Designing a minibinder against a DUF6265 domain-containing protein

The target is a DUF6265 domain-containing protein from Hyphomonadaceae, or possibly one domain of it, and the binder is a 63-residue miniprotein. Every structure and binding outcome described here is computed rather than measured.

Target sequence: MIRLTLCLLAFGACSTATHAEEADPNRLDWLTGCWQGDDGMTREVWSGSEDGYYFGYSVVLKDGHAVFFEQMRIDPAPLPVFNAYPRGNGPSAFPATSLSDARITFANPEHDFPQKIEYWREGDSLRALISKMDGSSPGAFNYTPCTDP

Starting design: MKVRLKFKNEKVVKKLKEYGYLITDNSLLVIVESEKQAKIIKNTFMKYYSLEEGVDIDIEILD

In silico complex, binder last:
């Protein structure tokens, strides 16, 4: 008659060691959505998270015609990296230099313009700002959710 | 708070620069909200690049 009591006293629960906490792949979900600029011309769209990647585009329409477009990808990486593809060219990479709840700053001091790209939420609005590193030559964007039918 | 990540592995530094990170003196500076966020960033670097703390990467909270 064999007793397995010794096997039951093995600490199998010790095998449930926790993993070190890692970055949330959904940490930029506040950016996701369709965003209409208050200039009546600019639209910026961000996908939901795909394993921490966010895909987007920005387009400027004048009289129903695109006069500019840009594709973007944010890589999750340990710190997010914004990749810009103006008119399909690039990428120009802007790693995050600051992040907090519903606010992020990307920067590349080696880039001509912009050198700094900021996004943040204000209520239901998305705000964006591009500039040089010292904040000069600012371009501000004020977005609200799209009202597409 | 400001955080310095110092990388002590030349191959890793090369990869980080090629990817687009702004590395000066083998270091990356980032501003975060808390020590918890700093630890999460450190742990995520260690996993993505298979780094060992004290061997390949050090972290310093500057304020």
């Amino acid at each position: 008659m064999i007793r397995l009591t010794l096997c039951l006293l093995a600490f199998g629960a010790c095998s449930t060691a926790t993993h070190a906490e890692e970055a949330d792949p959904n940490r930029l979900d506040w950016l996701t959505g369709c965003w209409q600029g208050d200039d009546g011309m600019t639209r910026e769209v961000w996908s939901g998270s795909e394993d921490g990647y966010y895909f987007g585009y920005s387009v400027v329409l004048k009289d129903g015609h695109a006069v500019f477009f840009e594709q973007m990808r944010i890589d999750p990486a340990p710190l997010p990296v914004f990749n810009a593809y103006p008119r399909g060219n690039g990428p120009s990479a802007f790693p995050a230099t600051s992040l907090s709840d519903a606010r992020i700053t990307f920067a590349n001091p080696e880039h001509d313009f912009p050198q700094k790209i900021e996004y943040w939420r204000e209520g239901d609005s998305l705000r964006a700002l591009i500039s040089k590193m010292d904040g000069s030559s600012p371009g501000a964007f004020n977005y609200t959710p799209c009202t597409d039918p | 708070m400001k955080v310095r990540l110092k990388f002590k592995n030349e191959k890793v530094v090369k990869k980080l620069k090629e990817y687009g990170y702004l590395i000066t003196d083998n270091s990356l500076l980032v501003i975060v909200e808390s020590e918890k966020q700093a630890k999460i960033i450190k742990n995520t670097f260690m996993k993505y690049y298979s780094l060992e703390e004290g061997v390949d990467i050090d972290i310093e909270i500057l304020d």

The binder's second strand pairs with a target strand, the backbone of binder I31 hydrogen bonding to target T97 and L99. Just beyond it, binder E33 rests on target S100 and bonds to the backbone of D101. The target loop carrying P78 and L79 is surrounded by binder L28 and V30 from the second strand and I41, T44, F45, Y48 and Y49 from the second helix. That helix also meets target A20 to A23 through binder I40, N43, T44 and K47. Binder Y19, in the first helix, and Y21 and L22, in the following loop, cover a patch that includes target V81, P95 and P109.

Each round mutates the best design so far, called the reference, and is compared with it. All mutations are in the binder.

Round 1. With N43->V in the second helix, predicted affinity is maintained. The asparagine lies against target A20 and hydrogen bonds to the backbone of E21. Valine has no polar group to make that bond and simply rests on target E21. The bond therefore seems dispensable, or the new packing makes up for it. The starting design remains the reference.

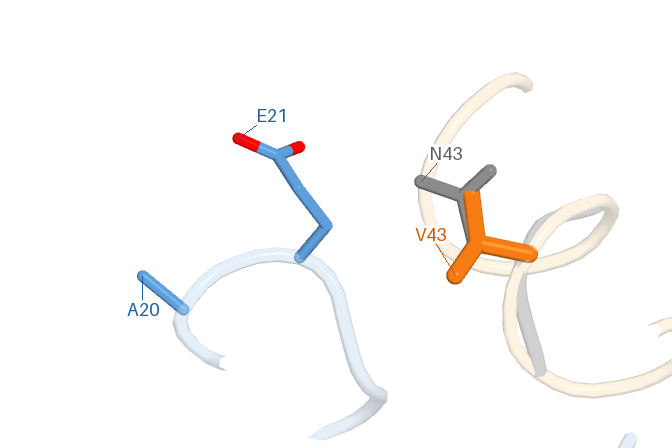
N43->V beside target A20 and E21, with the old side chain gray, the new one orange and the target's residues blue. Here and below, any dashes link polar atoms that lie close in one sampled model; only those that persist from model to model count as bonds in the text.

Round 2. As a result of Y21->L, predicted affinity decreases. This loop tyrosine touches target L79, V81 and P95 and hydrogen bonds to the backbone of L79. Leucine stays hydrophobic but gives up both the flat ring and the hydroxyl. The variant cannot be placed reliably on the target, so its contacts are unknown, but tyrosine's reach and broad surface probably suit this patch better. The reference stands.

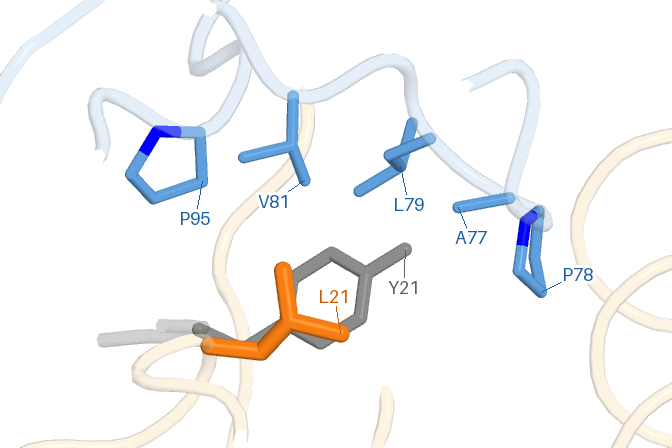
Y21->L laid onto the reference's pose, near target L79, V81 and P95.

Round 3. For L22->V, V30->R and I40->L, the computed change in binding is a large decrease. In the reference, L22 lies on target P95, A107 and P109, V30 on target L79 and T97, and I40 along target E21 to A23. No convincing complex emerges for the variant. Arginine is a plausible culprit, since it brings a long, charged side chain up against a target leucine, but the three effects cannot be separated. None is kept.

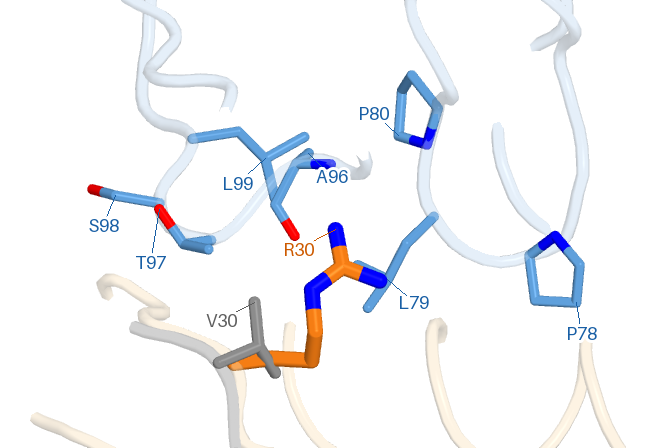
V30->R overlaid on the reference's pose, with target L79, T97 and their neighbors.

Round 4. The variant with L22->Y, Y48->L and Y49->M, modelled with the target, is seemingly a weaker binder. It adds a ring where L22 meets target P95 and P109, and removes two rings from the second helix that lie against target P78. Aromatic rings often stack well on proline, so their removal could matter, as could crowding at position 22. The new pose is too uncertain to decide, and the variant is dropped.

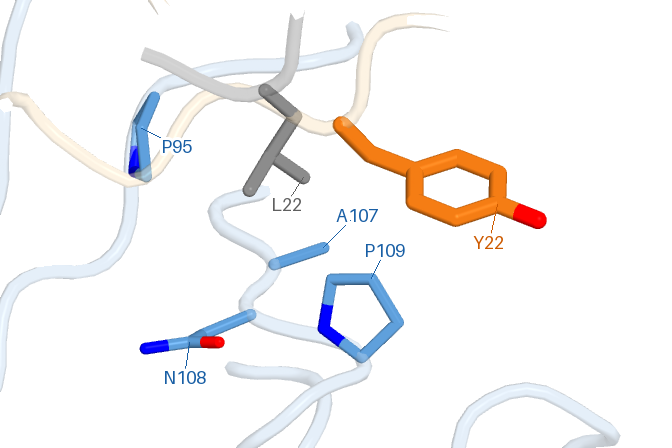
L22->Y beside target P95, A107, N108 and P109.

Round 5. After Y19->V and F45->E, predicted affinity is much worse. Y19 hydrogen bonds to target D75 and touches A77 and V81, a span that valine is probably too short to cover. F45 presses on target P78 and L79, where glutamate would put a charge against nonpolar side chains. Either could account for the loss, and the variant has no dependable pose to consult. The reference is unchanged.

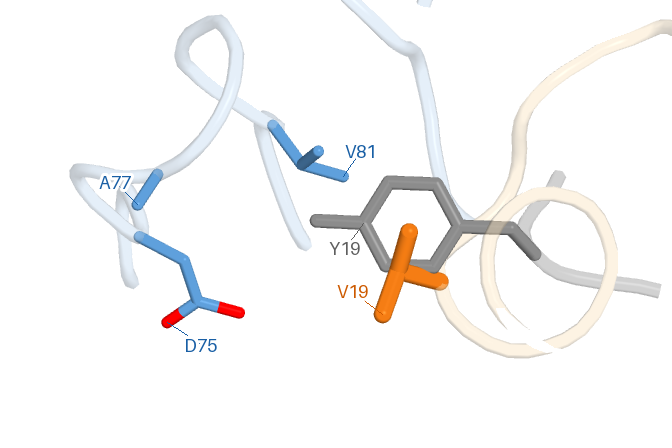
Y19->V with target D75, A77 and V81.

Round 6. V30->Y, Q37->F and K47->S together lower the expected affinity. Tyrosine needs far more room than the valine sitting against target L79 and T97. Q37, in the second helix, only grazes target L99, while serine cannot reproduce the salt bridge from K47 to target E22. With the variant's placement unresolved, crowding and the lost charge pair are both possible causes. These mutations are set aside.

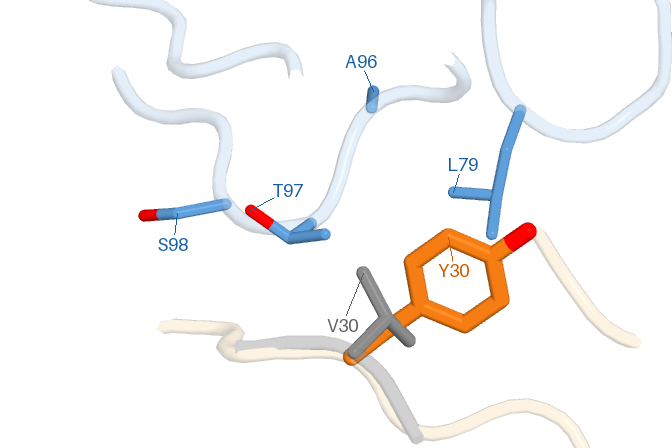
V30->Y superimposed on the reference's pose, near target L79, A96, T97 and S98.

Round 7. For L22->F and K36->I, the predicted change in binding is a decrease. K36, in the second helix, hardly reaches target E21, though removing a positive charge near that glutamate may cost something. The model offers no trustworthy new contacts. As in round 4, an aromatic at position 22 is part of a weaker variant, hinting that extra bulk beside target P95 and P109 is unhelpful. Neither mutation is retained.

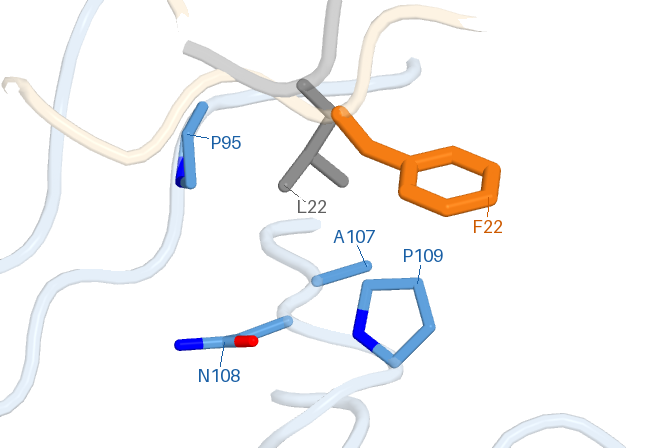
L22->F next to target P95, A107 and P109.

Round 8. Modelled with I40->V, I41->V and Y48->F, the design appears to be a much weaker binder. Each change in this helix is conservative. The isoleucines, on target E21 to A23 and on L79 respectively, each lose a carbon, and the tyrosine over target A77 and P78 loses its hydroxyl. The variant finds no settled position, which suggests that small trims along one helix face can add up. The reference stays.

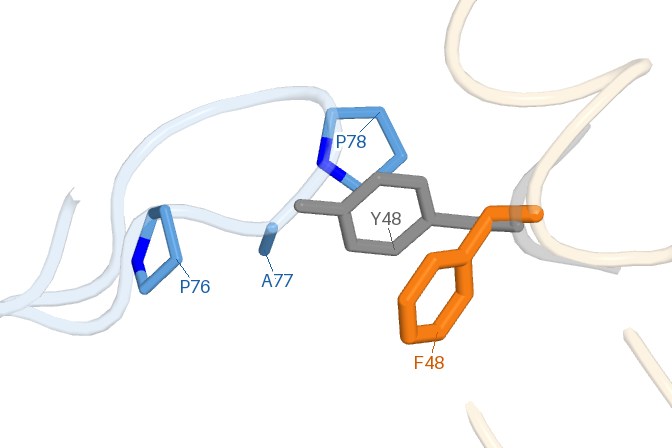
Y48->F placed on the reference's pose, beside target P76, A77 and P78.

Round 9. With Y19->H and I40->T, computed affinity worsens sharply. Histidine is shorter and more polar than the tyrosine reaching target D75 and V81. Threonine keeps isoleucine's branching but offers less nonpolar surface to target E21 to A23. The resulting complex is uncertain. Leucine, valine and threonine at position 40 have now all appeared in much weaker variants, though always alongside other changes. Both mutations are discarded.

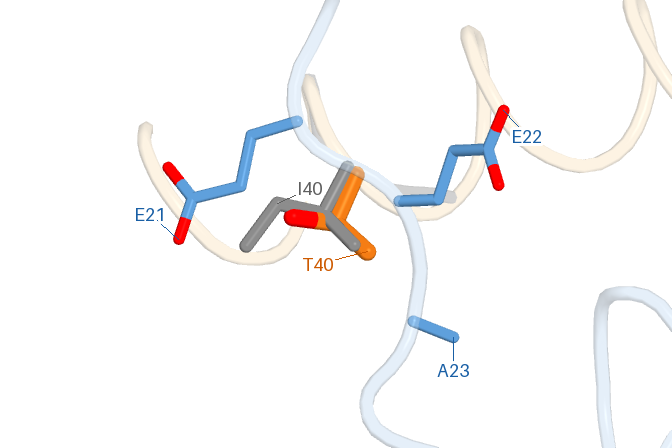
I40->T laid onto the reference's pose, alongside target E21, E22 and A23.

Round 10. As a result of F45->L and Y49->S, predicted affinity falls steeply. Both original rings contact target P78, and F45 also covers L79. Their smaller replacements probably leave this loop less well enclosed, although no reliable pose confirms it. Together with round 5, this points toward a need for phenylalanine at position 45 without isolating it. The reference is kept.

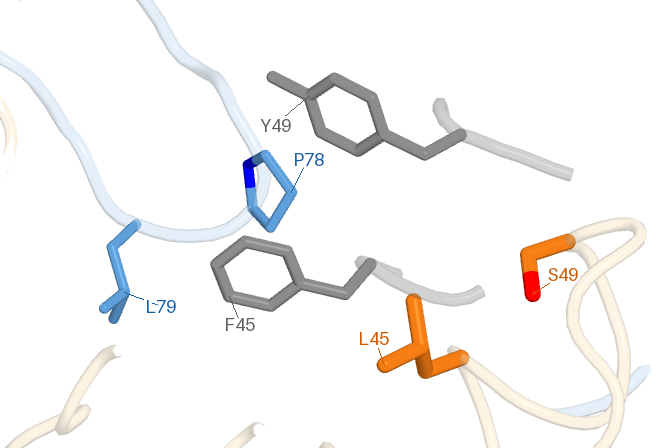
F45->L and Y49->S overlaid on the reference's pose, around target P78 and L79.

Round 11. For G20->I, the computed change in binding is a large decrease. This loop glycine only brushes target P95, so its contacts do not explain the result, and the variant's own are undetermined. Glycine can adopt backbone angles that branched residues resist. Isoleucine may distort the turn that positions binder Y19 and Y21, or simply lack room. Glycine stays.

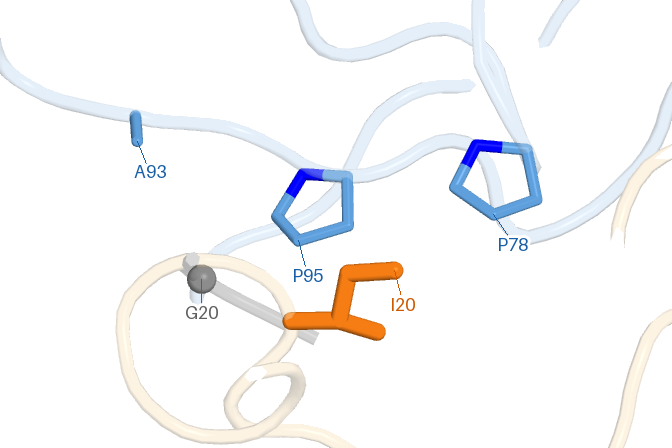
G20->I with target P78, A93 and P95.

Round 12. The T44->Q variant is seemingly a stronger binder in the model. Threonine, in the second helix, hydrogen bonds to the backbone of target A23 and touches P78; glutamine keeps only the P78 contact. Elsewhere, binder Y19 gains target A93 but loses its bond to D75, and binder Y21 loses both its bond and its packing with target L79. These contacts do not readily explain a gain. The longer side chain may let the binder settle differently, and glutamine generally suits a helix better than threonine. This design becomes the reference.

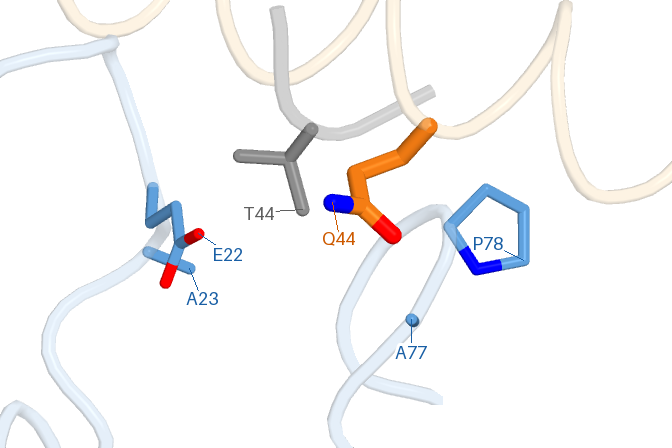
T44->Q near target E22, A23, A77 and P78.

Round 13. After Y21->L, I31->S and I41->W, predicted affinity is far worse. Y21, now resting on target P95, receives the substitution that was unfavorable alone in round 2. Serine is a poorer strand former than the isoleucine paired with target T97 and L99, and tryptophan may be too large for the place I41 occupies against target L79. No clear binding mode remains to tell these apart. The round 12 design is still the reference.

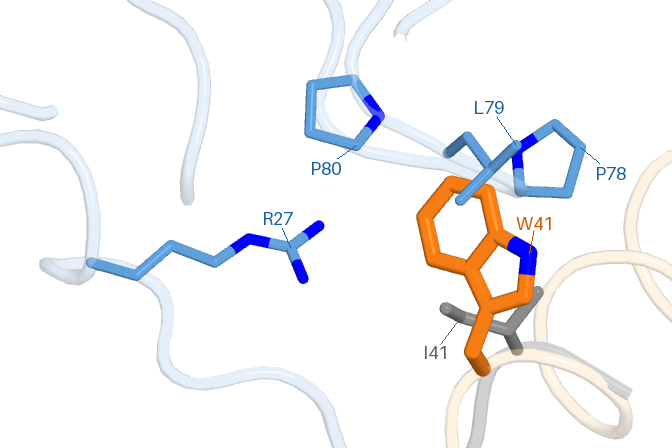
I41->W superimposed on the reference's pose, near target R27, P78, L79 and P80.

Round 14. With L22->G and L29->E, expected affinity increases. By now L22 packs only against target P109, which glycine scarcely touches. Position 29, in the second strand, remains at the fringe of target T97, while binder V30 regains its packing on that residue. Perhaps a smaller, more flexible loop lets the strand seat better, which would fit the weaker variants with larger residues at 22, but neither mutation is tested alone. Both pass into the new reference.

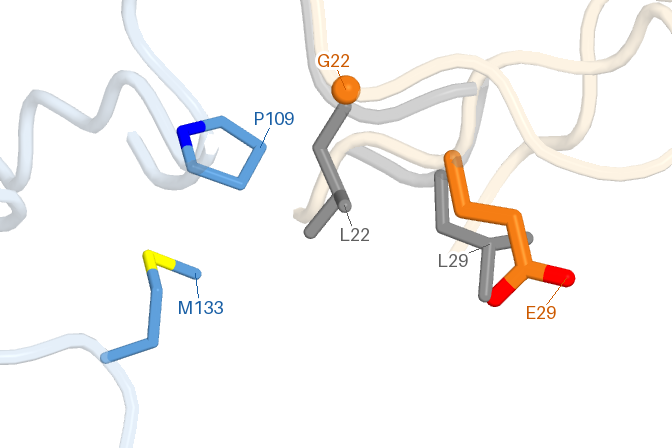
L22->G and L29->E, with target P109 and M133.

Round 15. For E29->L, I31->T and Q44->E, the model shows essentially no change in binding. Position 29 still just skims target T97, and glutamate meets target P78 as glutamine does. Threonine preserves the backbone bonds to target T97 and L99 and the packing on S98. Since restoring L29 carries no evident cost, G22 may be the more useful half of round 14, though compensation is possible. The reference does not change.

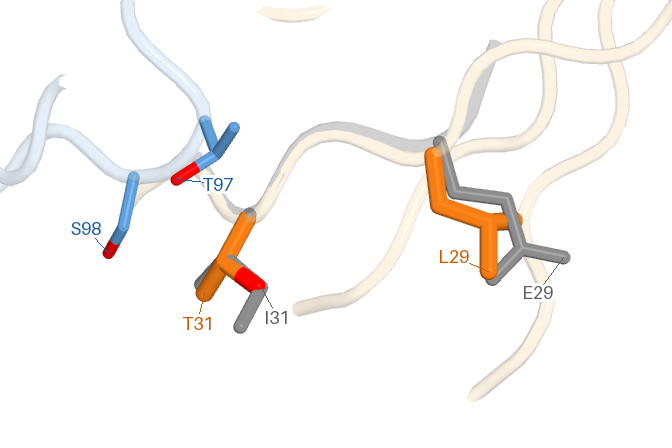
I31->T and E29->L beside target T97 and S98.

Round 16. The variant with I31->T, Y48->K and I59->L is seemingly a stronger binder when modelled. Threonine again maintains the strand pairing, probably because it is branched like isoleucine and favors a strand. Lysine takes over the tyrosine's contact with target P78, presumably through its hydrocarbon stem, so a ring is not required here. Position 59, in the third strand, has no consistent target contact before or after. The unchanged contacts leave the gain unexplained, and all three mutations are carried forward.

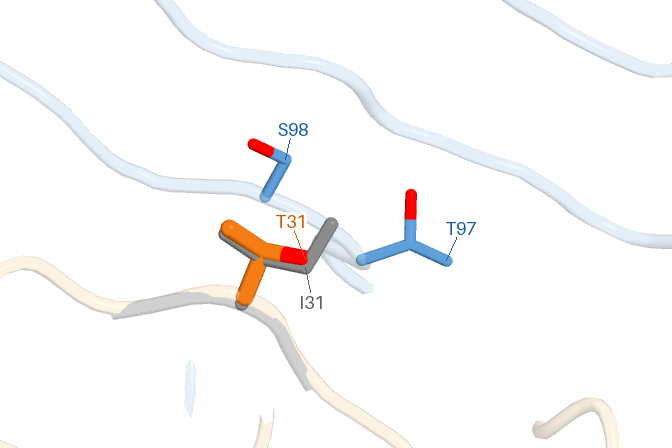
I31->T against target T97 and S98.

The round 16 design is the best overall. It carries L22->G, L29->E, I31->T, T44->Q, Y48->K and I59->L, and is predicted to bind far better than the start, with a confidently modelled interface.

Final design: MKVRLKFKNEKVVKKLKEYGYGITDNSLEVTVESEKQAKIIKNQFMKKYSLEEGVDIDLEILD

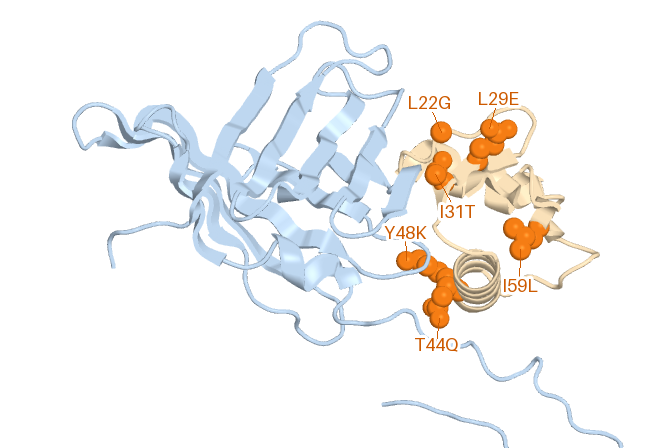
The whole final complex, with the target pale blue, the binder pale orange and the side chains that differ from the start as orange spheres.

The predictions favor a binder that pairs with the target's strand at T97 and L99 while enclosing its P78 and L79 loop. A branched strand former, threonine or isoleucine, suits binder position 31, with E33 reaching target S100 and D101. Target L79 is best served by close-fitting hydrophobic residues, here binder V30, I41 and F45. Beside target P78, longer polar side chains such as binder Q44 and K48 work well. Binder I40 covers target E21 to A23, and tyrosines at binder 19 and 21 cover target V81, A93 and P95, in a stretch where glycine is favored at 20 and probably at 22.

The clearest things to avoid are isoleucine at binder 20 and leucine at 21, each unfavorable alone. Combined mutations also argue, less directly, against charge or extra bulk facing target L79, aromatics at binder 22, and shrinking or reshaping binder 19, 40, 41 or 45. Side-chain hydrogen bonds appear more negotiable, since several disappear with no predicted loss of affinity.